The target is a DNA-binding transcriptional regulator of the PadR family.

Target sequence: MDDLTEMLKGTLEGCVLEVISSEETYGYAITRRLNELGFADVVEGTVYTILLRLEKNGLVQVTKRPSEKGPPRKFYALNDAGREELAAFWAKWEYITARIDKLREGGR

Starting binder sequence: SSDLSEEEKREKLAAFRRQRARFRRERAKLARELEAAGLDDKEIRKKLEDLESEMDGFMDEYFPEMAKIIEELEEAARRQ

Folding the sequences together gives this model.
């Protein structure tokens, strides 16, 4: 589990971008979605660190919305730059996985 | 001039981590109770929304400052 953390660093930001792209969402929902997909070691602090970086880099739009209980929450959506970054992530992912698959297939 | 000392920063960070751990325990406890009651994942998520709203508000309010404090404490430790 911990050994995968370093391997997954660049992947987690791409995963967060993908979750935000499918629907406007908030930090805890992103964390829960990643946990449900099997990223069991991803915690709120990791997700919020990524969200702060995405906001600082101008990749997301942030809206505060009222909720039925508690204070307003931040909701995140990708802007055009964020969508470009997500597309670049998927292009790199597909390139890498295709190359890894060829290595495995080439030995058979 | 009136910046927090390293000890005050560490205490602030510790308090933040304690409250976050409390939220995590409360969520886990409620989720286990709802699972024992036979609710599926979708129903459990809906029932946890109030607690999620509180957790989000807490993180939105305090996490940016805590991230900065962590950086400052790490930088101070490197200078030692």

The structures and binding changes described here are all computed predictions, not lab measurements.

Should the binder substitution Asp50Asn go into the design? It is optional, since predicted binding seems unaffected. Asp50, on the binder's second helix, rests against Lys69 in a target loop, while the uncharged asparagine finds no steady partner. That contact apparently counts for little, and the starting design remains the running best.

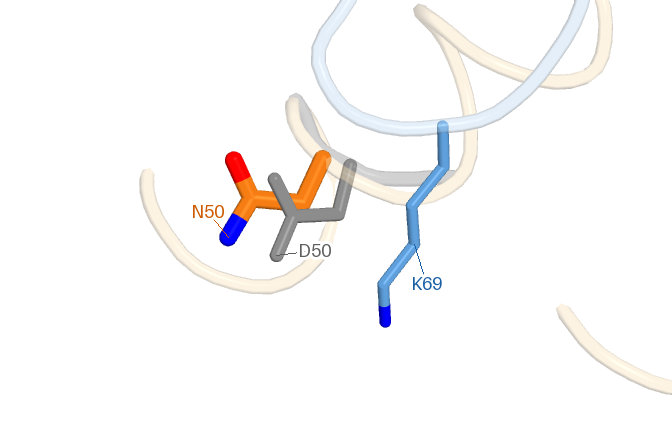
Asp50Asn beside target Lys69, with the old side chain in gray, the new one in orange and the target in blue. Dashes in these pictures mark polar contacts in a single prediction; the text follows the consensus of the predictions, so the two can differ.

Does Phe63Trp strengthen the binder's hold on the target? Yes, predicted binding becomes much stronger. Phe63, further along the second helix, lies against Gly45, Tyr48, Thr49 and Leu52 of a target helix. Tryptophan gives up Leu52 but still packs against Gly45 and Tyr48, and it adds hydrogen bonds to Thr49 and the Gly45 backbone. Binder Ser53 also gains a hydrogen bond to target Arg73.

Tryptophan's ring carries an NH group that phenylalanine lacks, which probably suits a patch offering both a packing surface and oxygen atoms to bond with. This variant becomes the running best.

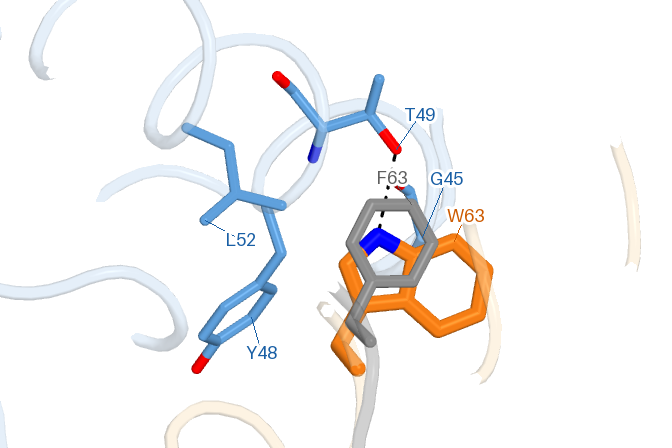
Phe63Trp with target Gly45, Tyr48, Thr49 and Leu52.

After Pro64Met, does the binder attach better than before? No, it is predicted to attach far less well. Pro64 sits next to Trp63 and touches target Leu52, but with methionine the binder cannot be placed reliably. Proline's compact, rigid ring may set a local shape that a long, flexible side chain cannot maintain. Pro64 stays.

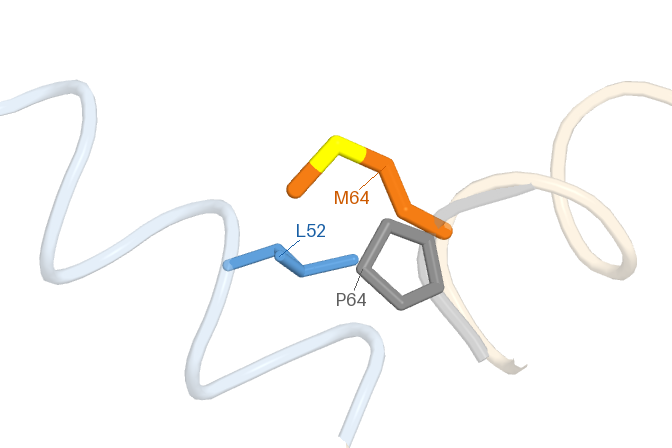
Pro64Met next to target Leu52.

True or false: Asp56Leu would cost the binder some of its binding. True, and the predicted loss is large. From the middle of the second helix, Asp56 nestles against target Tyr26, Tyr28 and Arg73, forms hydrogen bonds with Tyr48 and the Tyr28 backbone, and makes a salt bridge with Arg73. Leucine is similar in shape but can supply none of those polar interactions, which is probably why no dependable binding arrangement emerges. The running best keeps Asp56.

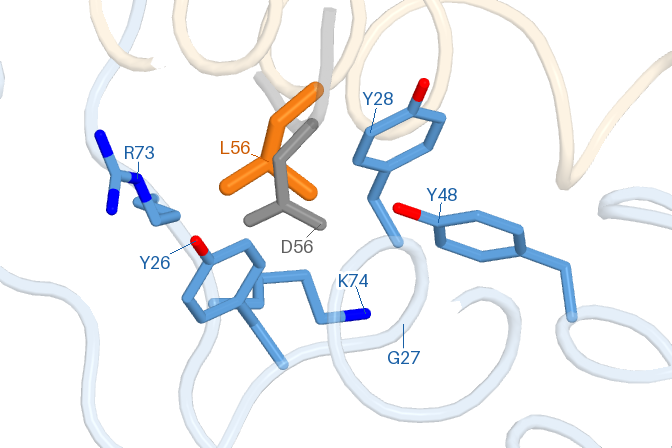
Asp56Leu among target Tyr26, Gly27, Tyr28, Tyr48, Arg73 and Lys74.

Should Glu52Asp be carried forward? Yes, it seems to boost predicted binding. Glu52, on the second helix, touches target Tyr28 and forms a salt bridge with target Arg32. Aspartate, one carbon shorter, keeps only the Tyr28 contact.

Other contacts shift too. On the binder's first helix, Arg20 now meets target Glu44, and Arg27 meets target Tyr28 while approaching the like-charged Arg32. Binder Arg45 is no longer close to that arginine, and binder Ser53 loses its hydrogen bond to target Ser67 and its packing against Arg73. The gain may reflect a better overall fit, though no single contact explains it. Asp52 joins Trp63 in the running best.

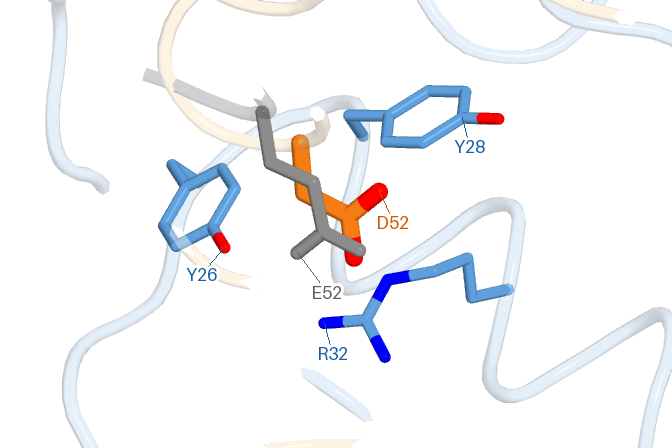
Glu52Asp with target Tyr26, Tyr28 and Arg32.

Does Asp52Trp tighten the binder's grip? No, modelled binding gets much weaker. Tryptophan reaches both Tyr28 and Arg32 on the target, where aspartate touches only Tyr28, but binder Arg27 loses its contacts with those same two residues. The bulky ring seems to take the place of a useful neighbor. Asp52 stays.

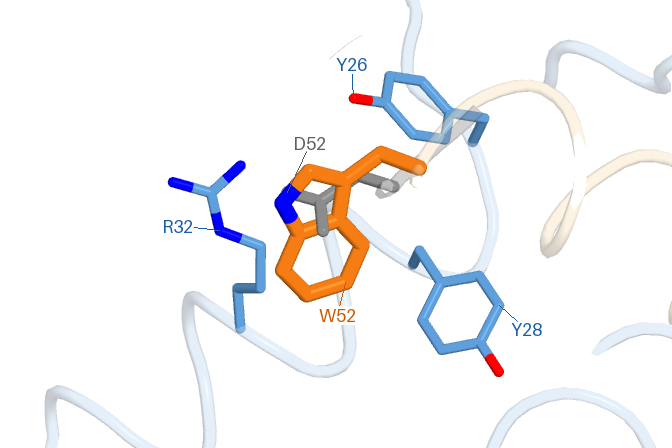
Asp52Trp with target Tyr26, Tyr28 and Arg32.

Would you say the binder attaches better with Ser53Phe? No, it is expected to attach about as before. Serine's hydrogen bond to target Arg73 gives way to aromatic packing against target Tyr26 and Phe75. Meanwhile, binder Asp60 trades its contacts with target Lys74 for a salt bridge to Arg73, and binder Asp56 stops packing against that arginine. Gains and losses appear to cancel, and the running best is unchanged.

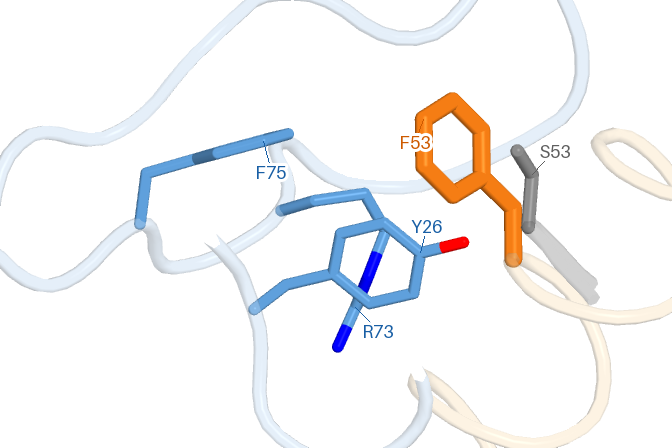
Ser53Phe near target Tyr26, Arg73 and Phe75.

True or false: Gly57Asp would give up some binding. True, much of the predicted binding is lost. Gly57, on the second helix, only grazes target Arg73, whereas aspartate forms a salt bridge with it and a hydrogen bond with target Ser67. However, binder Asp60 loses its hydrogen bond to the target's Lys74 backbone, and binder Glu61 comes away from target Pro71. The new bonds may draw this part of the target into a poorer fit. Gly57 is retained.

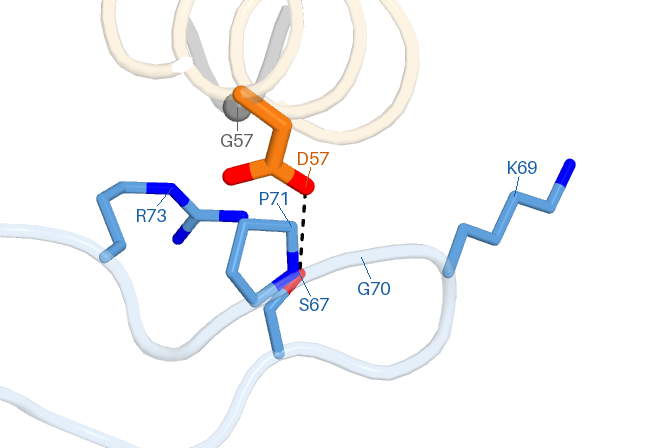
Gly57Asp alongside target Ser67, Lys69, Gly70, Pro71 and Arg73.

Does Asp60Ile belong in the design? No, it seems to undermine predicted binding severely. Asp60, a helical turn beyond Asp56, touches target Lys74 and hydrogen-bonds to its backbone. Isoleucine lies against target Tyr48 and Lys74 but cannot make that bond. Binder Asp56 also loses its packing against target Tyr28 and Arg73, along with its salt bridge. New contacts from binder Asp52 to target Tyr26 and from binder Ser53 to Arg73 apparently cannot make up for the disrupted polar network. Asp60 stays.

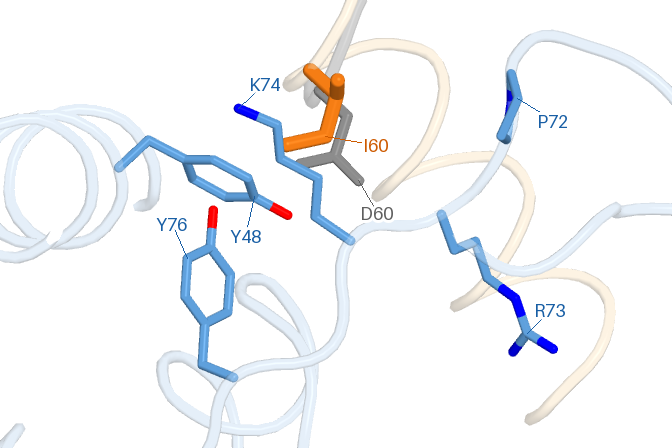
Asp60Ile with target Tyr48, Pro72, Arg73, Lys74 and Tyr76.

Does Trp63Ile give the binder a firmer hold? No, computed binding is far weaker, and the binder's position on the target becomes uncertain. Isoleucine is hydrophobic, but it has neither a flat ring to lay against target Gly45 and Tyr48 nor a side-chain donor for hydrogen bonds. Either absence could matter, and the substitution is dropped.

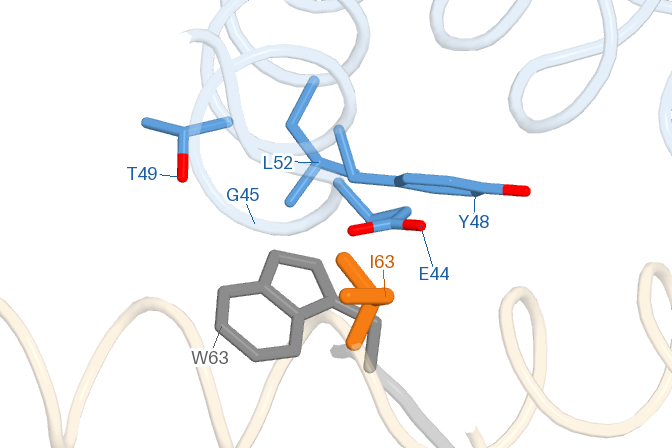
Trp63Ile facing target Glu44, Gly45, Tyr48, Thr49 and Leu52.

Does the binder attach better after Trp63Phe, which restores the starting residue? No, it is predicted to attach much less well. Phenylalanine is aromatic but cannot reproduce the hydrogen bonds to target Gly45 and Thr49, suggesting that a ring alone is not enough. Unlike the starting design, from which it differs only by Asp52, this variant has no trustworthy placement, so the benefit of Asp52 may depend on Trp63. The tryptophan stays.

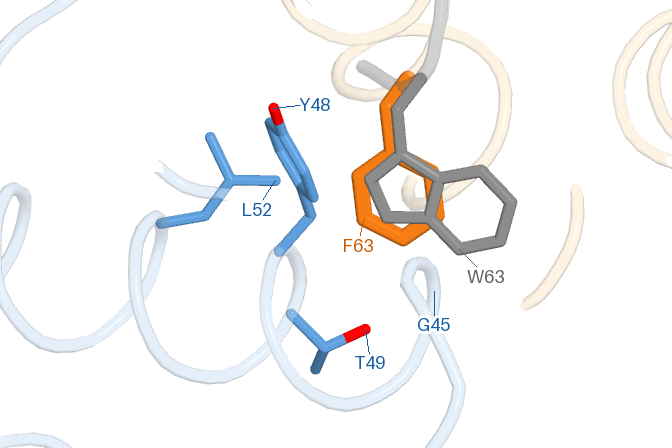
Trp63Phe with target Gly45, Tyr48, Thr49 and Leu52.

True or false: Trp63Val would cost the binder some of its grip. True, predicted binding falls sharply. Valine is small and branched, and it probably cannot cover the stretch from target Gly45 to Thr49 as tryptophan does. There is no reliable bound structure in which to check that idea, and the running best stands.

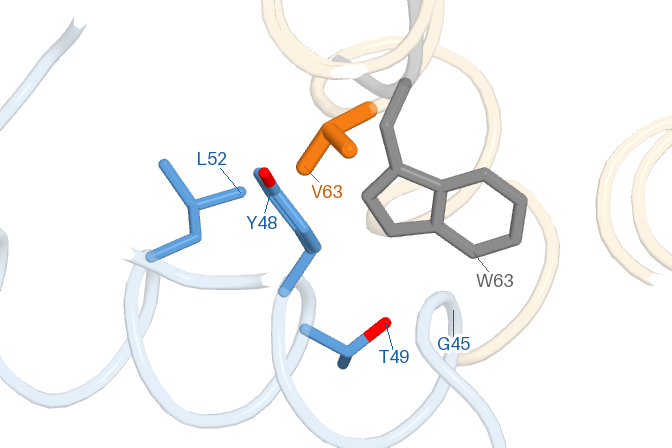
Trp63Val beside target Gly45, Tyr48, Thr49 and Leu52.

Should Trp63Gln be adopted? No, it is expected to weaken binding greatly. Glutamine can donate hydrogen bonds, as tryptophan does to target Gly45 and Thr49, yet it yields no convincing complex. The likely lesson is that this site needs its donor held on a broad, rigid ring. Trp63 remains.

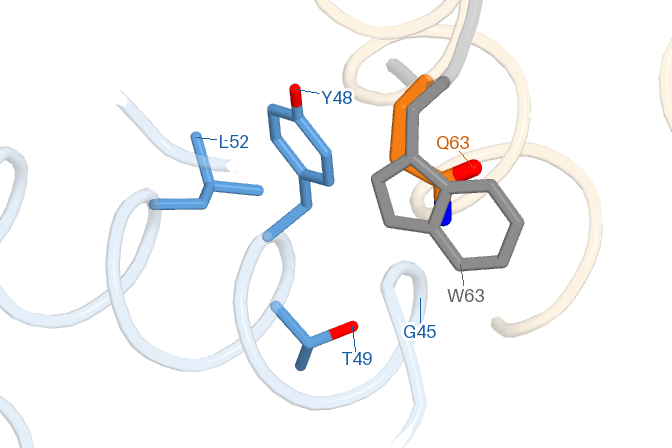
Trp63Gln near target Gly45, Tyr48, Thr49 and Leu52.

Does Gly57Leu strengthen the hold on the target? No, predicted binding stays roughly where it is. Where glycine hardly reaches target Arg73, leucine leans on both Arg73 and Pro71, but binder Asp56 and Glu61 lose their respective packing against those residues. Since leucine fits, bulk alone is unlikely to explain the trouble with aspartate here. The running best keeps glycine.

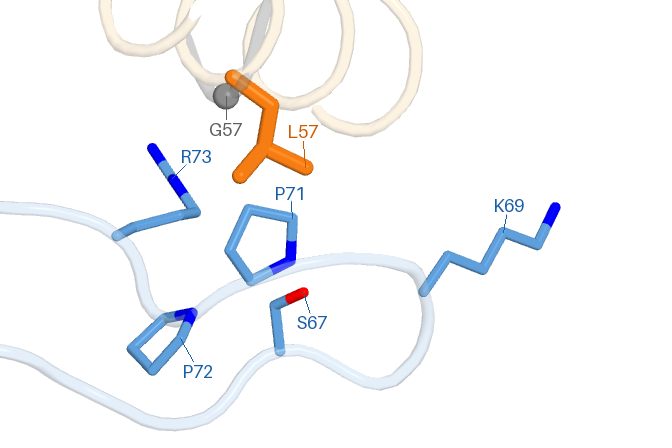
Gly57Leu alongside target Ser67, Lys69, Pro71, Pro72 and Arg73.

With Glu61Leu, does the binder attach any better? No, modelled binding is about as before. Both side chains reach from the second helix to Pro71 in the target loop, and no other contacts change. The negative charge seems unnecessary for this contact, but removing it brings no clear advantage, so Glu61 stays.

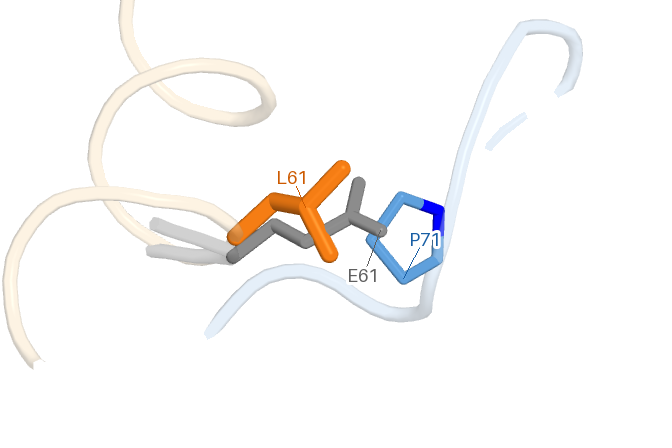
Glu61Leu next to target Pro71.

True or false: Pro64Met would cost binding now that Asp52 is in place. True, the predicted loss is again large. Proline rests against target Leu52, while methionine leaves the binder without a dependable placement. Seeing this with either residue at binder position 52 supports the idea that proline's shape matters locally, and Pro64 is kept.

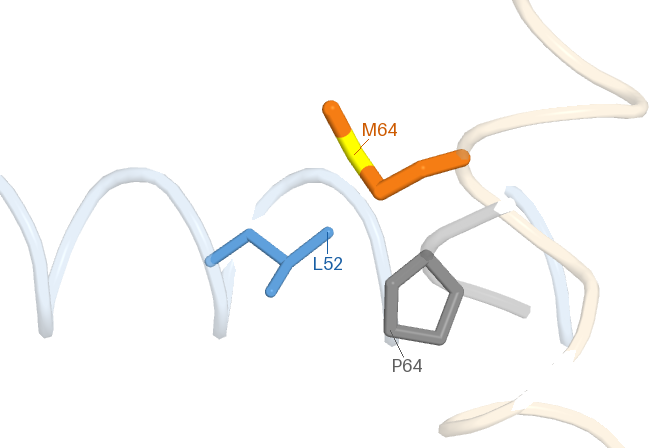
Pro64Met with target Leu52.

The best design overall carries Glu52Asp and Phe63Trp. Its interface is modelled with confidence, and it is predicted to bind far better than the starting design.

Final binder sequence: SSDLSEEEKREKLAAFRRQRARFRRERAKLARELEAAGLDDKEIRKKLEDLDSEMDGFMDEYWPEMAKIIEELEEAARRQ

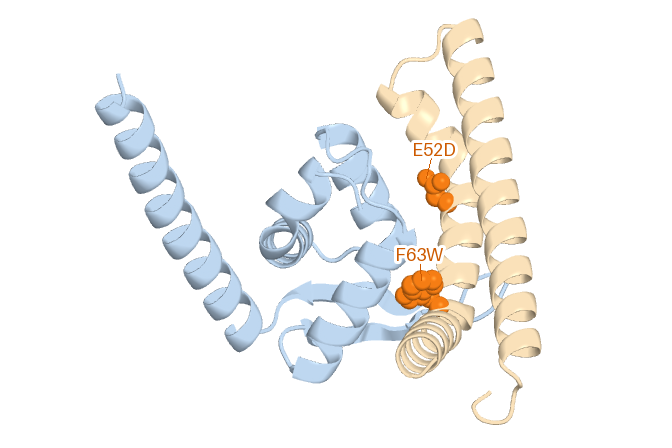
The final complex, with the target in pale blue, the binder in pale orange and the substituted side chains Asp52 and Trp63 as orange spheres.

Against this target, the predictions favor a binder whose second helix combines close packing with well-placed polar groups. At binder position 63 they favor tryptophan, which covers target Gly45 and Tyr48 while hydrogen-bonding to Gly45 and Thr49. They favor aspartate at 56, facing target Tyr28, Tyr48 and Arg73, and at 60, facing the target's Lys74 backbone. Position 52 does best with a short aspartate, and position 64 with proline against target Leu52. Binder Met55, Met59 and the first-helix arginines 20, 24 and 27 also make contact, though no variant tests them.

The predictions tolerate asparagine at binder position 50, phenylalanine at 53 and leucine at 57 or 61. They argue against smaller replacements for Trp63, hydrophobic side chains at 56 or 60, a bulky ring at 52, aspartate at 57 and methionine at 64. Even a new salt bridge can leave predicted binding weaker, so each added contact should be weighed against what its neighbors lose.